# Editing a minibinder against a group 1 truncated hemoglobin

The target is a group 1 truncated hemoglobin from Pseudomonadota.

Target sequence: MKQFKFRPAALAMISGMVLACSAVNAHAGYYEEFGQKQGIANIIDDFVGVVAADNRINSYFAHANIPALKAALTNQVCEALGGPCKYTGPAMGPLHHSMGVTQAAFNALTEDLIIAMDQHHVSVPAQNHLIKILAPMSKDIITK

Starting binder sequence: SRREKLLRSFKFYLRMVVFRMLESKGIDDDDEFDELYEEMLENSKSFFDKIADKYDDDEFDEYLEKRYKKLSKN

Predicted structure:
């Protein structure tokens, strides 16, 4: 019910135990499966390393501010997974419009993310959840 | 190995296909996504083998991209 989602202090007394049990019962939480913000940051560190070694796409990042990129990606994934973070960067369309990202580059980028997630033993269902969120962004990222 | 690299690309392609199929039906459910992905992966093994044998690495990636773009137009 909407009324019980927007008034947490009042709802916590009556529904708090149910919400806690429901969170545990549905899924452990994808945010937790990724290792919360720090686990996500560790995955993003490895992801950026994989991208840097990937000649198919590393040219897109030749002039990137790497620490800022890592922080933005960490916040984006954290927010997407239901964590307490906020992506505060530009919208994906305007951000990527001038970069000339091809479908092949988007595919390679996501493959490199999967490599990093595999290295951190992220389960297939958790990976699928993140990919499902990223898939609609392809329309905003790919500029052909 | 080459096969492992191509299989990784193919698995990503399948996830994107699953996303588009469920999106077209208005379905946003993790269990349905996972179930359809697993089914498609199981049912596409011979197809993967055929295209992995037919194409070199660049052609393989280009072929999957072309198939995906057709789905995205619909």
């Amino acid at each position: 019910m909407k009324q019980f989602k927007f008034r947490p202090a009042a709802l916590a007394m009556i529904s708090g135990m149910v919400l806690a049990c429901s969170a545990v019962n549905a899924h452990a939480g994808y945010y937790e499966e990724f290792g919360q913000k720090q686990g996500i940051a560790n995955i993003i560190d490895d992801f950026v390393g994989v991208v840097a070694a990937d000649n198919r796409i590393n040219s897109y990042f030749a002039h990137a501010n790497i620490p800022a990129l890592k922080a933005a990606l960490t916040n984006q994934v954290c927010e997407a997974l239901g964590g307490p973070c906020k992506y505060t960067g530009p919208a994906m369309g305007p951000l990527h419009h001038s970069m000339g990202v091809t479908q092949a580059a988007f595919n390679a980028l996501t493959e490199d993310l999967i490599i990093a997630m595999d290295q951190h033993h992220v389960s297939v269902p958790a990976q699928n959840h993140l990919i499902k969120i990223l898939a609609p962004m392809s329309k905003d990222i790919i500029t052909k | 190995s080459r096969r492992e690299k191509l299989l990784r690309s193919f698995k990503f392609y399948l996830r994107m296909v699953v996303f588009r199929m469920l999106e077209s039906k208005g379905i946003d459910d993790d269990d349905e996504f996972d179930e359809l992905y697993e089914e498609m992966l199981e049912n596409s093994k011979s197809f993967f083998d055929k295209i992995a044998d037919k194409y070199d690495d660049d052609e393989f990636d280009e072929y999957l991209e072309k198939r995906y773009k057709k789905l995205s137009k619909n």

Every structure here, like the effect of every edit, comes from computational prediction rather than measurement.

## Round 1: D30E

Problem: What happens when D30E lengthens an acidic side chain in binder helix 2?

Solution: Predicted affinity is far lower. Asp30 packs against and hydrogen-bonds to target Tyr30 and His129, and forms a salt bridge with target Lys132. With glutamate, the binder cannot be placed reliably. The charge is unchanged, so the extra methylene may misalign the carboxylate.

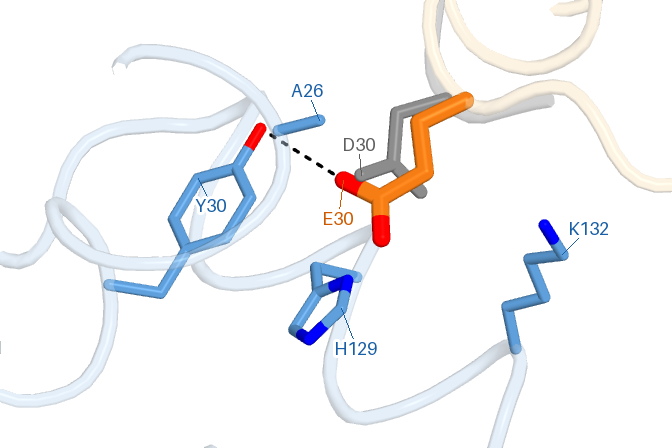
D30E, with the old side chain gray, the new one orange, and target residues including Tyr30, His129 and Lys132 blue. The close-ups each come from a single predicted structure, whose polar contacts are dashed; the description keeps to bonds found in a majority of the models.

## Round 2: F19R/D34E

Problem: How does F19R/D34E, spanning helices 1 and 2, compare with the parent sequence?

Solution: It scores far below. Binder Phe19 rests on target Lys132, Ala135 and Pro136, while binder Asp34 touches target Pro125 and hydrogen-bonds to Asn128. The variant's placement is uncertain, and either the ring's replacement by a charge or the longer acid could be responsible.

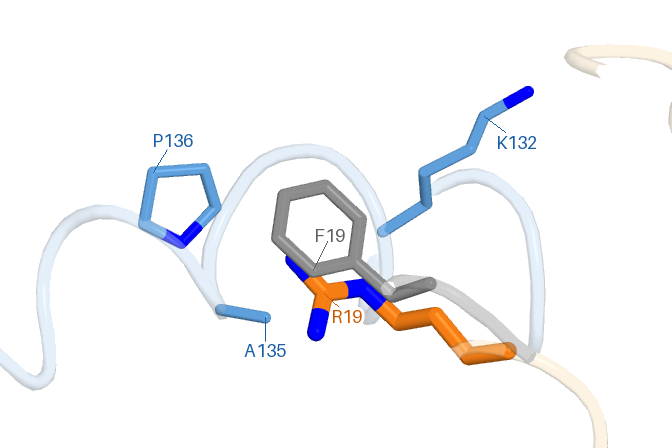
F19R beside target Lys132, Ala135 and Pro136.

## Round 3: F33M

Problem: F33M trades a helix 2 ring for a flexible nonpolar chain. What follows?

Solution: The modelled interaction gets much weaker. Phe33 lies against target Asn128 and Lys132, whereas the methionine variant finds no dependable binding position. A broad, flat ring may support those side chains better.

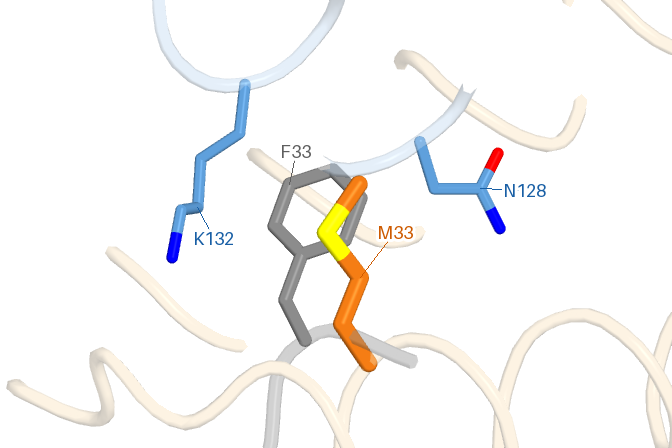
F33M with target Asn128 and Lys132.

## Round 4: F19M/E23R

Problem: What does F19M/E23R do in helix 1?

Solution: The pair is expected to reduce affinity sharply. It removes the ring that meets target Lys132, Ala135 and Pro136, and reverses the charge of binder Glu23, which grazes target Lys139. Lost packing or new repulsion is plausible, but no trustworthy complex emerges to distinguish them.

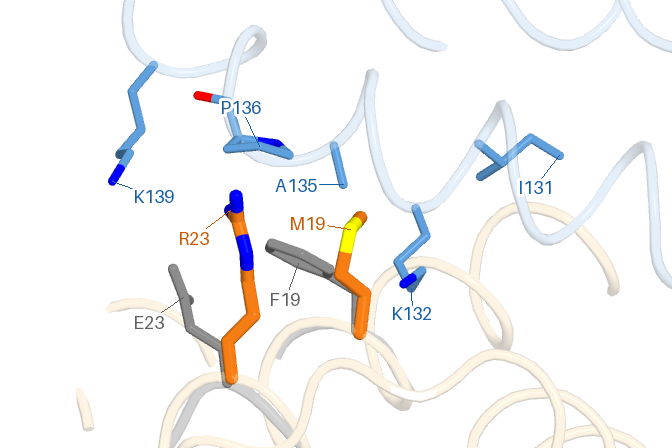
F19M/E23R overlaid on the parent's pose, near target Lys132, Ala135, Pro136 and Lys139.

## Round 5: K5R

Problem: K5R exchanges one basic residue for another in helix 1. How does it fare?

Solution: Predicted affinity is far higher, and K5R enters the parent sequence. Lys5 has no consistent partner; Arg5 sits near target Arg56, a pairing of like charges that does not explain the gain. The benefit may be indirect, since binder Tyr37 now meets target Val124 and binder Tyr68 meets target Asn107.

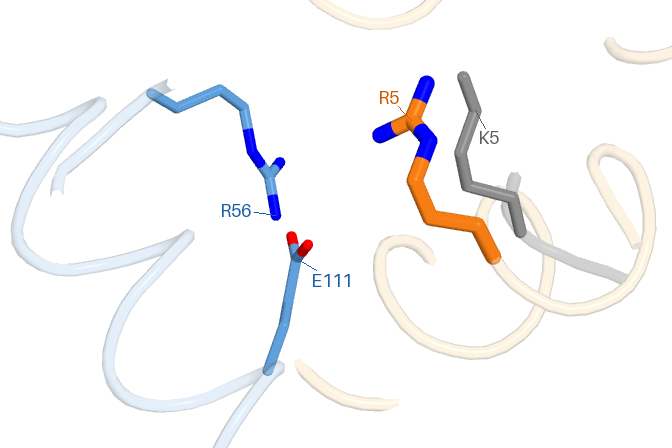
K5R near target Arg56 and Glu111.

## Round 6: F12K

Problem: What is the effect of adding a charge to helix 1 with F12K?

Solution: The edit is predicted to be strongly deleterious. Phe12 covers target Phe106, Asn107, Thr110, Ile114 and Ile131. Lysine leaves the binder without a credible placement, probably because burying a charge on this partly nonpolar patch is costly.

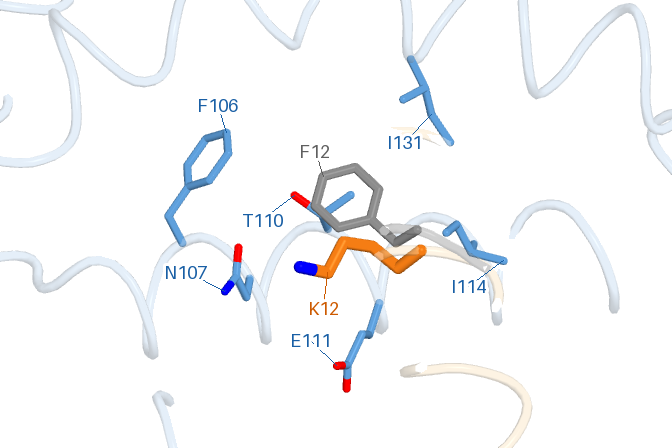
F12K among target Phe106, Asn107, Thr110, Ile114 and Ile131.

## Round 7: F12Y

Problem: What if F12Y adds a hydroxyl to that ring instead?

Solution: Predicted affinity is about the same, so Phe12 stays. Tyrosine keeps target Asn107, Thr110 and Ile114, gains Glu111, and loses Phe106 and Ile131. The patch appears to tolerate an uncharged polar tip on a nonpolar body.

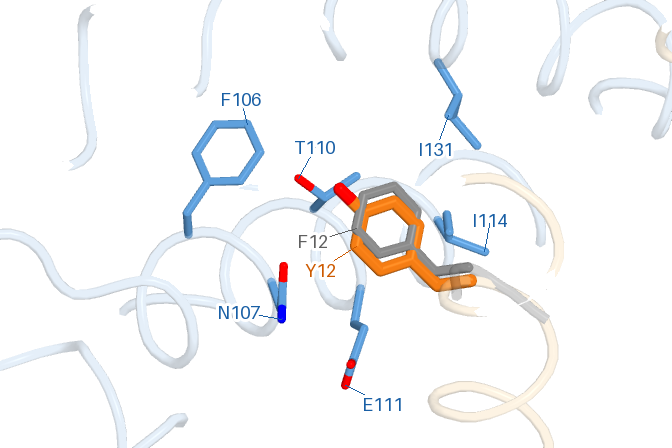
F12Y with target Asn107, Thr110, Glu111 and Ile114.

## Round 8: D30F/Y37F

Problem: How does the design respond to two phenylalanines in helix 2, D30F/Y37F?

Solution: Its modelled interaction becomes far weaker. Position 30 loses the carboxylate that engages target Tyr30, His129 and Lys132, and binder Tyr37, against target Val124, loses its hydroxyl. The first change seems more disruptive, but the edits are not separated and the new geometry is unreliable.

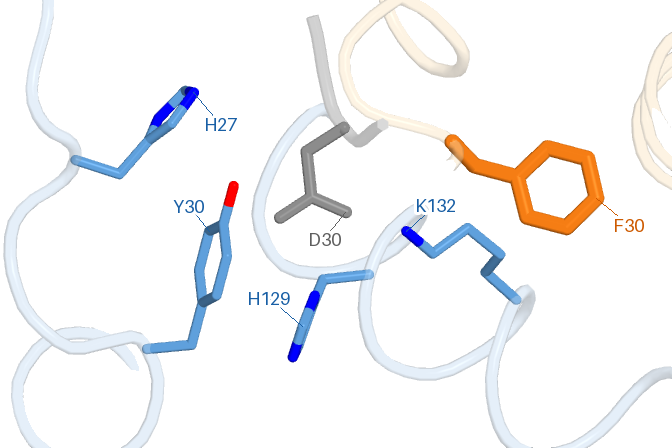
D30F overlaid on the parent's pose, with target Tyr30, His129 and Lys132.

## Round 9: R5F/E38P

Problem: Where does R5F/E38P, in helices 1 and 2, rank?

Solution: It scores far below the parent sequence, with no convincing arrangement on the target. Binder Arg5 lies near target Arg56, and binder Glu38 only brushes target Val124. Losing the arginine may matter, and proline, lacking a backbone amide hydrogen, may distort helix 2.

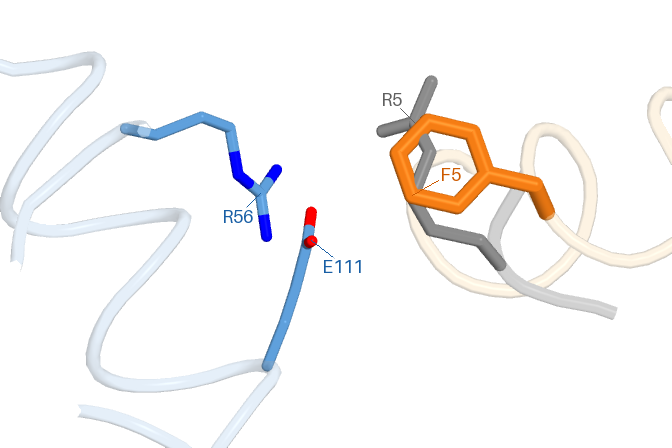
R5F beside target Arg56 and Glu111.

## Round 10: R8A

Problem: R8A shortens a helix 1 side chain to a methyl group. What results?

Solution: The edit is expected to enhance affinity and is carried forward. Arg8 contacts target Ile114 and Ile115; alanine keeps both and adds Glu111, perhaps by letting the helix settle closer.

The binder shifts, bringing its Arg5 against target Ile115, its Ser9 against target Glu111, and its Lys11 into a salt bridge with target Asp118. Further along, binder Met16 and Phe19 leave target Ala135, and Phe19 also leaves target Lys132.

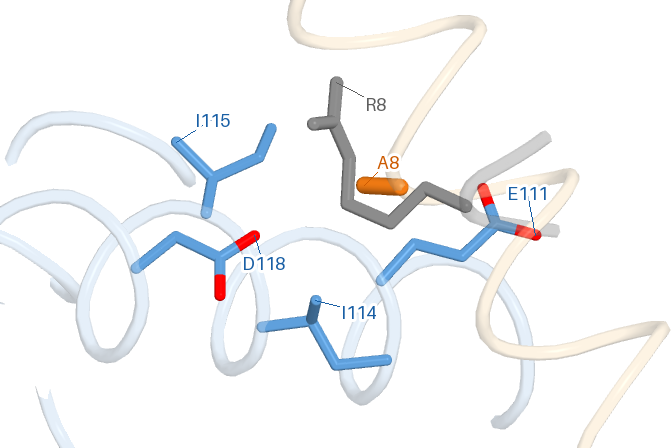
R8A with target Glu111, Ile114, Ile115 and Asp118.

## Round 11: D30E/D34I

Problem: What comes of replacing two helix 2 aspartates through D30E/D34I?

Solution: Predicted affinity falls steeply. In the parent, Asp30 pairs with target Lys132, while Asp34 meets target Pro125 and hydrogen-bonds to Asn128, a bond isoleucine's side chain cannot make. The variant has no reliable placement. D30E alone was damaging earlier, so the share of D34I is unknown.

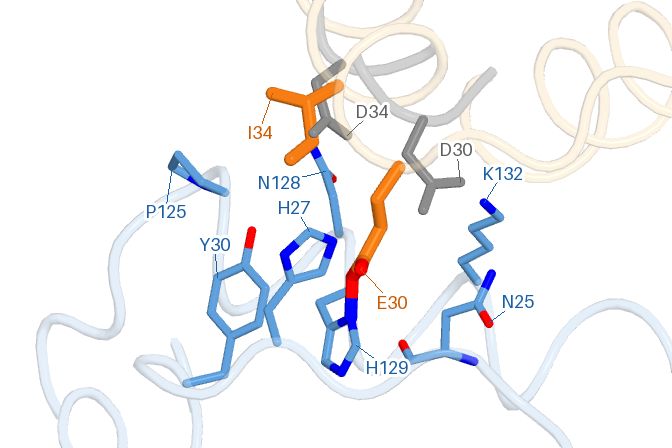
D30E/D34I near target Pro125, Asn128, His129 and Lys132.

## Round 12: R15H

Problem: How does R15H, in helix 1, affect the design?

Solution: The modelled interaction weakens greatly. Arg15 hydrogen-bonds to target Gln127 and Asn128 and leans on Ile131. Histidine retains Asn128 and Ile131 and touches Lys132, but seems too short to bond with Gln127. The binder moves, and although its Arg5 gains a salt bridge to target Glu111, its Phe12 loses target Glu111 and Ile114.

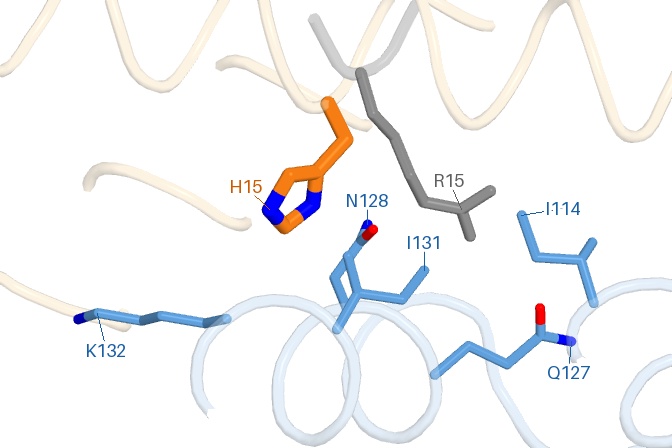
R15H among target Gln127, Asn128, Ile131 and Lys132.

## Round 13: E4K/F12L

Problem: E4K/F12L reverses a charge and replaces a ring in helix 1. What is the net effect?

Solution: The pair is predicted to be beneficial, and both edits join the parent sequence. Glu4 touches target Ile115 and hydrogen-bonds to Gln119, whereas lysine only skims them. Binder Leu12 keeps the ring's target partners, Asn107, Thr110, Glu111 and Ile114. These contacts do not explain the gain, and neither edit can be credited alone.

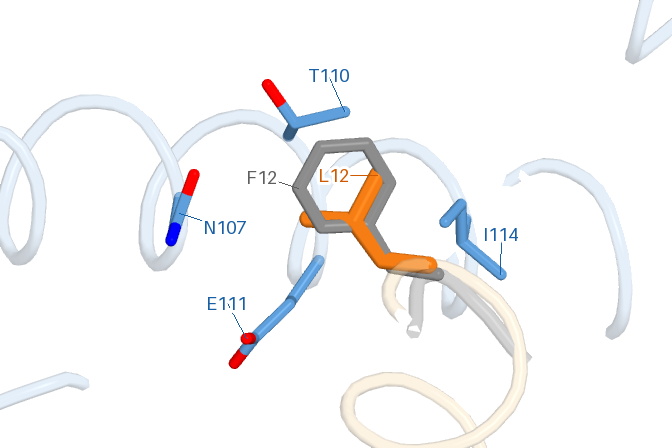
F12L against target Asn107, Thr110, Glu111 and Ile114.

## Round 14: F33W

Problem: What does a larger ring in helix 2, F33W, bring?

Solution: It is predicted to be neutral and is not kept. Tryptophan preserves the packing against target Asn128 and Lys132 and reaches Met137, while binder Asp28 gains a salt bridge to target Lys132. Set beside F33M, this suggests that an aromatic face matters more than added size.

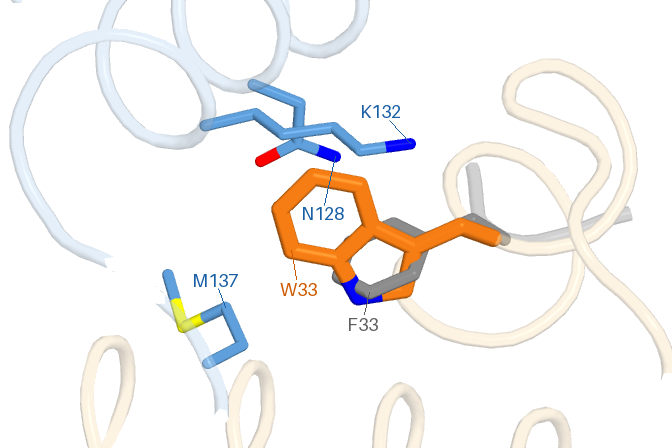
F33W with target Asn128, Lys132 and Met137.

## Round 15: L12I

Problem: How does an exchange of isomers in helix 1, L12I, turn out?

Solution: Predicted affinity is much lower. Isoleucine holds target Thr110, Glu111 and Ile114 but loses Asn107. As the binder shifts, its Ala8 leaves target Glu111, Ile114 and Ile115, while its Phe19 returns to target Ala135 and Pro136. Branching next to the backbone, absent from leucine, phenylalanine and tyrosine, may fit poorly here.

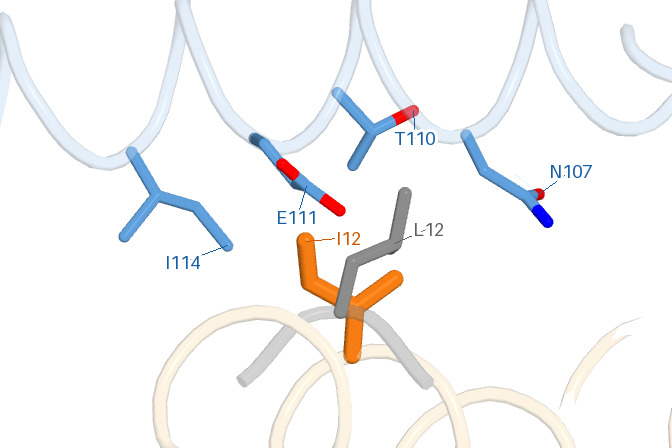
L12I beside target Asn107, Thr110, Glu111 and Ile114.

## Round 16: R15Y/F33N

Problem: R15Y/F33N adds a ring to helix 1 and removes one from helix 2. How does it compare?

Solution: The variant scores far below the parent sequence and sits differently on the target. Tyr15 lies against target Asn128, Ile131 and Lys132 without arginine's hydrogen bonds to Gln127 and Asn128. Binder Asn33 makes no lasting contact where phenylalanine met target Asn128 and Lys132. Both losses may contribute.

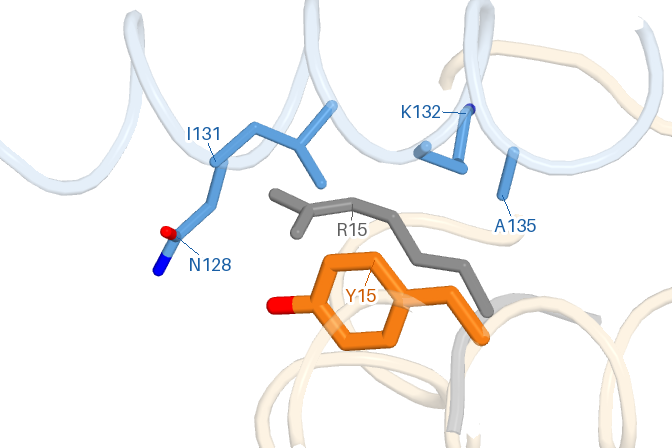
R15Y with the old binder overlaid on the new pose, near target Asn128, Ile131 and Lys132.

## Round 17: R5D

Problem: What follows from the helix 1 charge reversal R5D?

Solution: A large reduction in affinity is expected. An acid might seem a better neighbour for target Arg56, yet Asp5 finds no stable partner. The binder shifts, pulling its Ala8 off target Glu111, Ile114 and Ile115 as its Met16 and Phe19 meet target Ala135. Since lysine also trails arginine, reach or the guanidinium group may matter beyond charge.

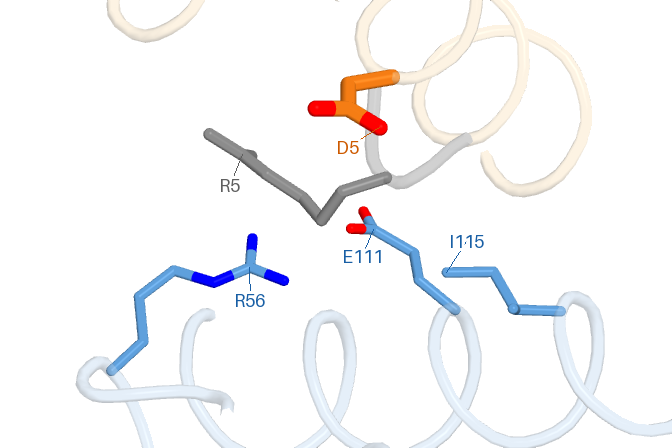
R5D near target Arg56, Glu111 and Ile115.

## Round 18: A8G/F19G

Problem: What happens when A8G/F19G puts two glycines in helix 1?

Solution: Predicted affinity is lower. Gly8 hardly reaches target Glu111, Ile114 and Ile115, where alanine packs, and position 19 has no regular contact before or after. Binder Phe33 also loses target Lys132, though some contacts form elsewhere. The missing methyl or glycine's tendency to loosen helices could account for the decline.

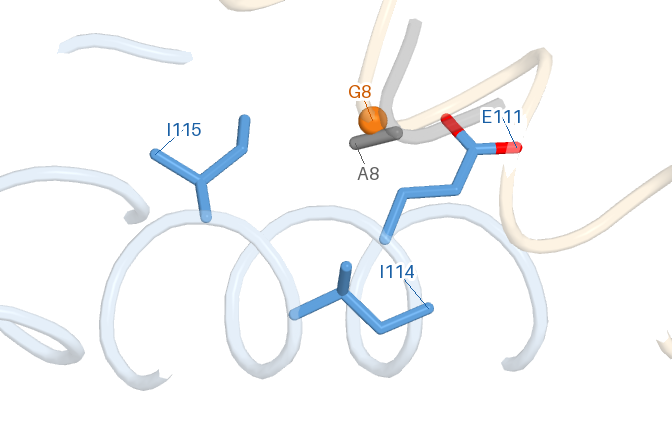
A8G facing target Glu111, Ile114 and Ile115.

## Round 19: F19V/R20E

Problem: How do the adjacent helix 1 edits F19V/R20E fare?

Solution: The modelled interaction is essentially unchanged, and the parent sequence stays. Neither residue at position 19 engages the target consistently, and Glu20 gives up arginine's contact with target Ile142. Binder Lys4 gains target Ile115 while binder Leu12 loses target Ile114. Both edited positions appear peripheral in this arrangement.

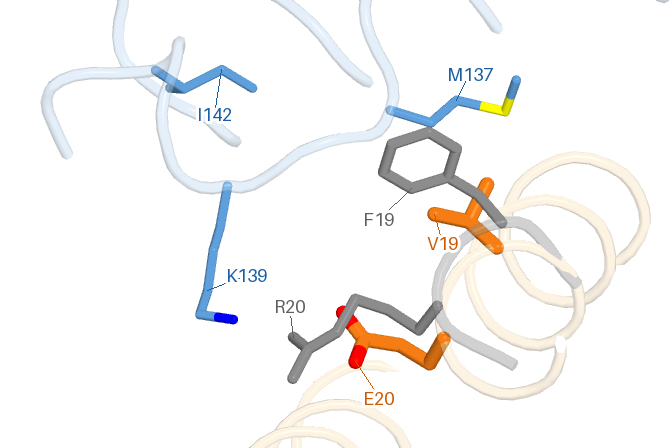
F19V/R20E with target Met137, Lys139 and Ile142.

## The design with E4K/K5R/R8A/F12L

The best design comes from round 13, and its predicted affinity is far higher than that of the starting binder.

Final sequence: SRRKRLLASFKLYLRMVVFRMLESKGIDDDDEFDELYEEMLENSKSFFDKIADKYDDDEFDEYLEKRYKKLSKN

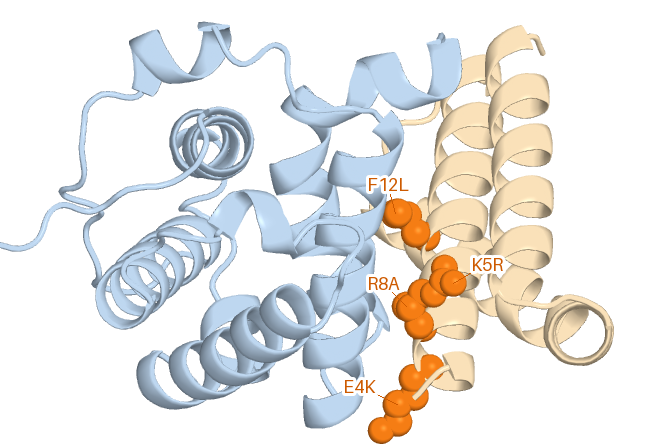
The final complex, with the target pale blue, the binder pale orange and the side chains that differ from the start as orange spheres.

## What this target wants from a binder

On binder helix 1, the predictions favor a small alanine at position 8, against target Glu111, Ile114 and Ile115, and leucine or an aromatic ring at position 12, beside target Asn107 and Thr110. They favor arginine at position 15, bonding to target Gln127 and Asn128, and also at position 5, for less clear reasons. Binder Lys11 adds a salt bridge to target Asp118, though it is never varied.

On helix 2, they favor aspartate at position 30 and an aromatic ring at 33, both meeting target Lys132. Binder Asp34 bonds to target Asn128, but is changed only in paired edits.

The predictions argue against lysine or isoleucine at binder position 12, aspartate at 5, histidine at 15, glutamate at 30 and methionine at 33, and less directly against glycine or proline within the helices. Several of these look conservative, so length and shape deserve as much attention as charge and hydrophobicity.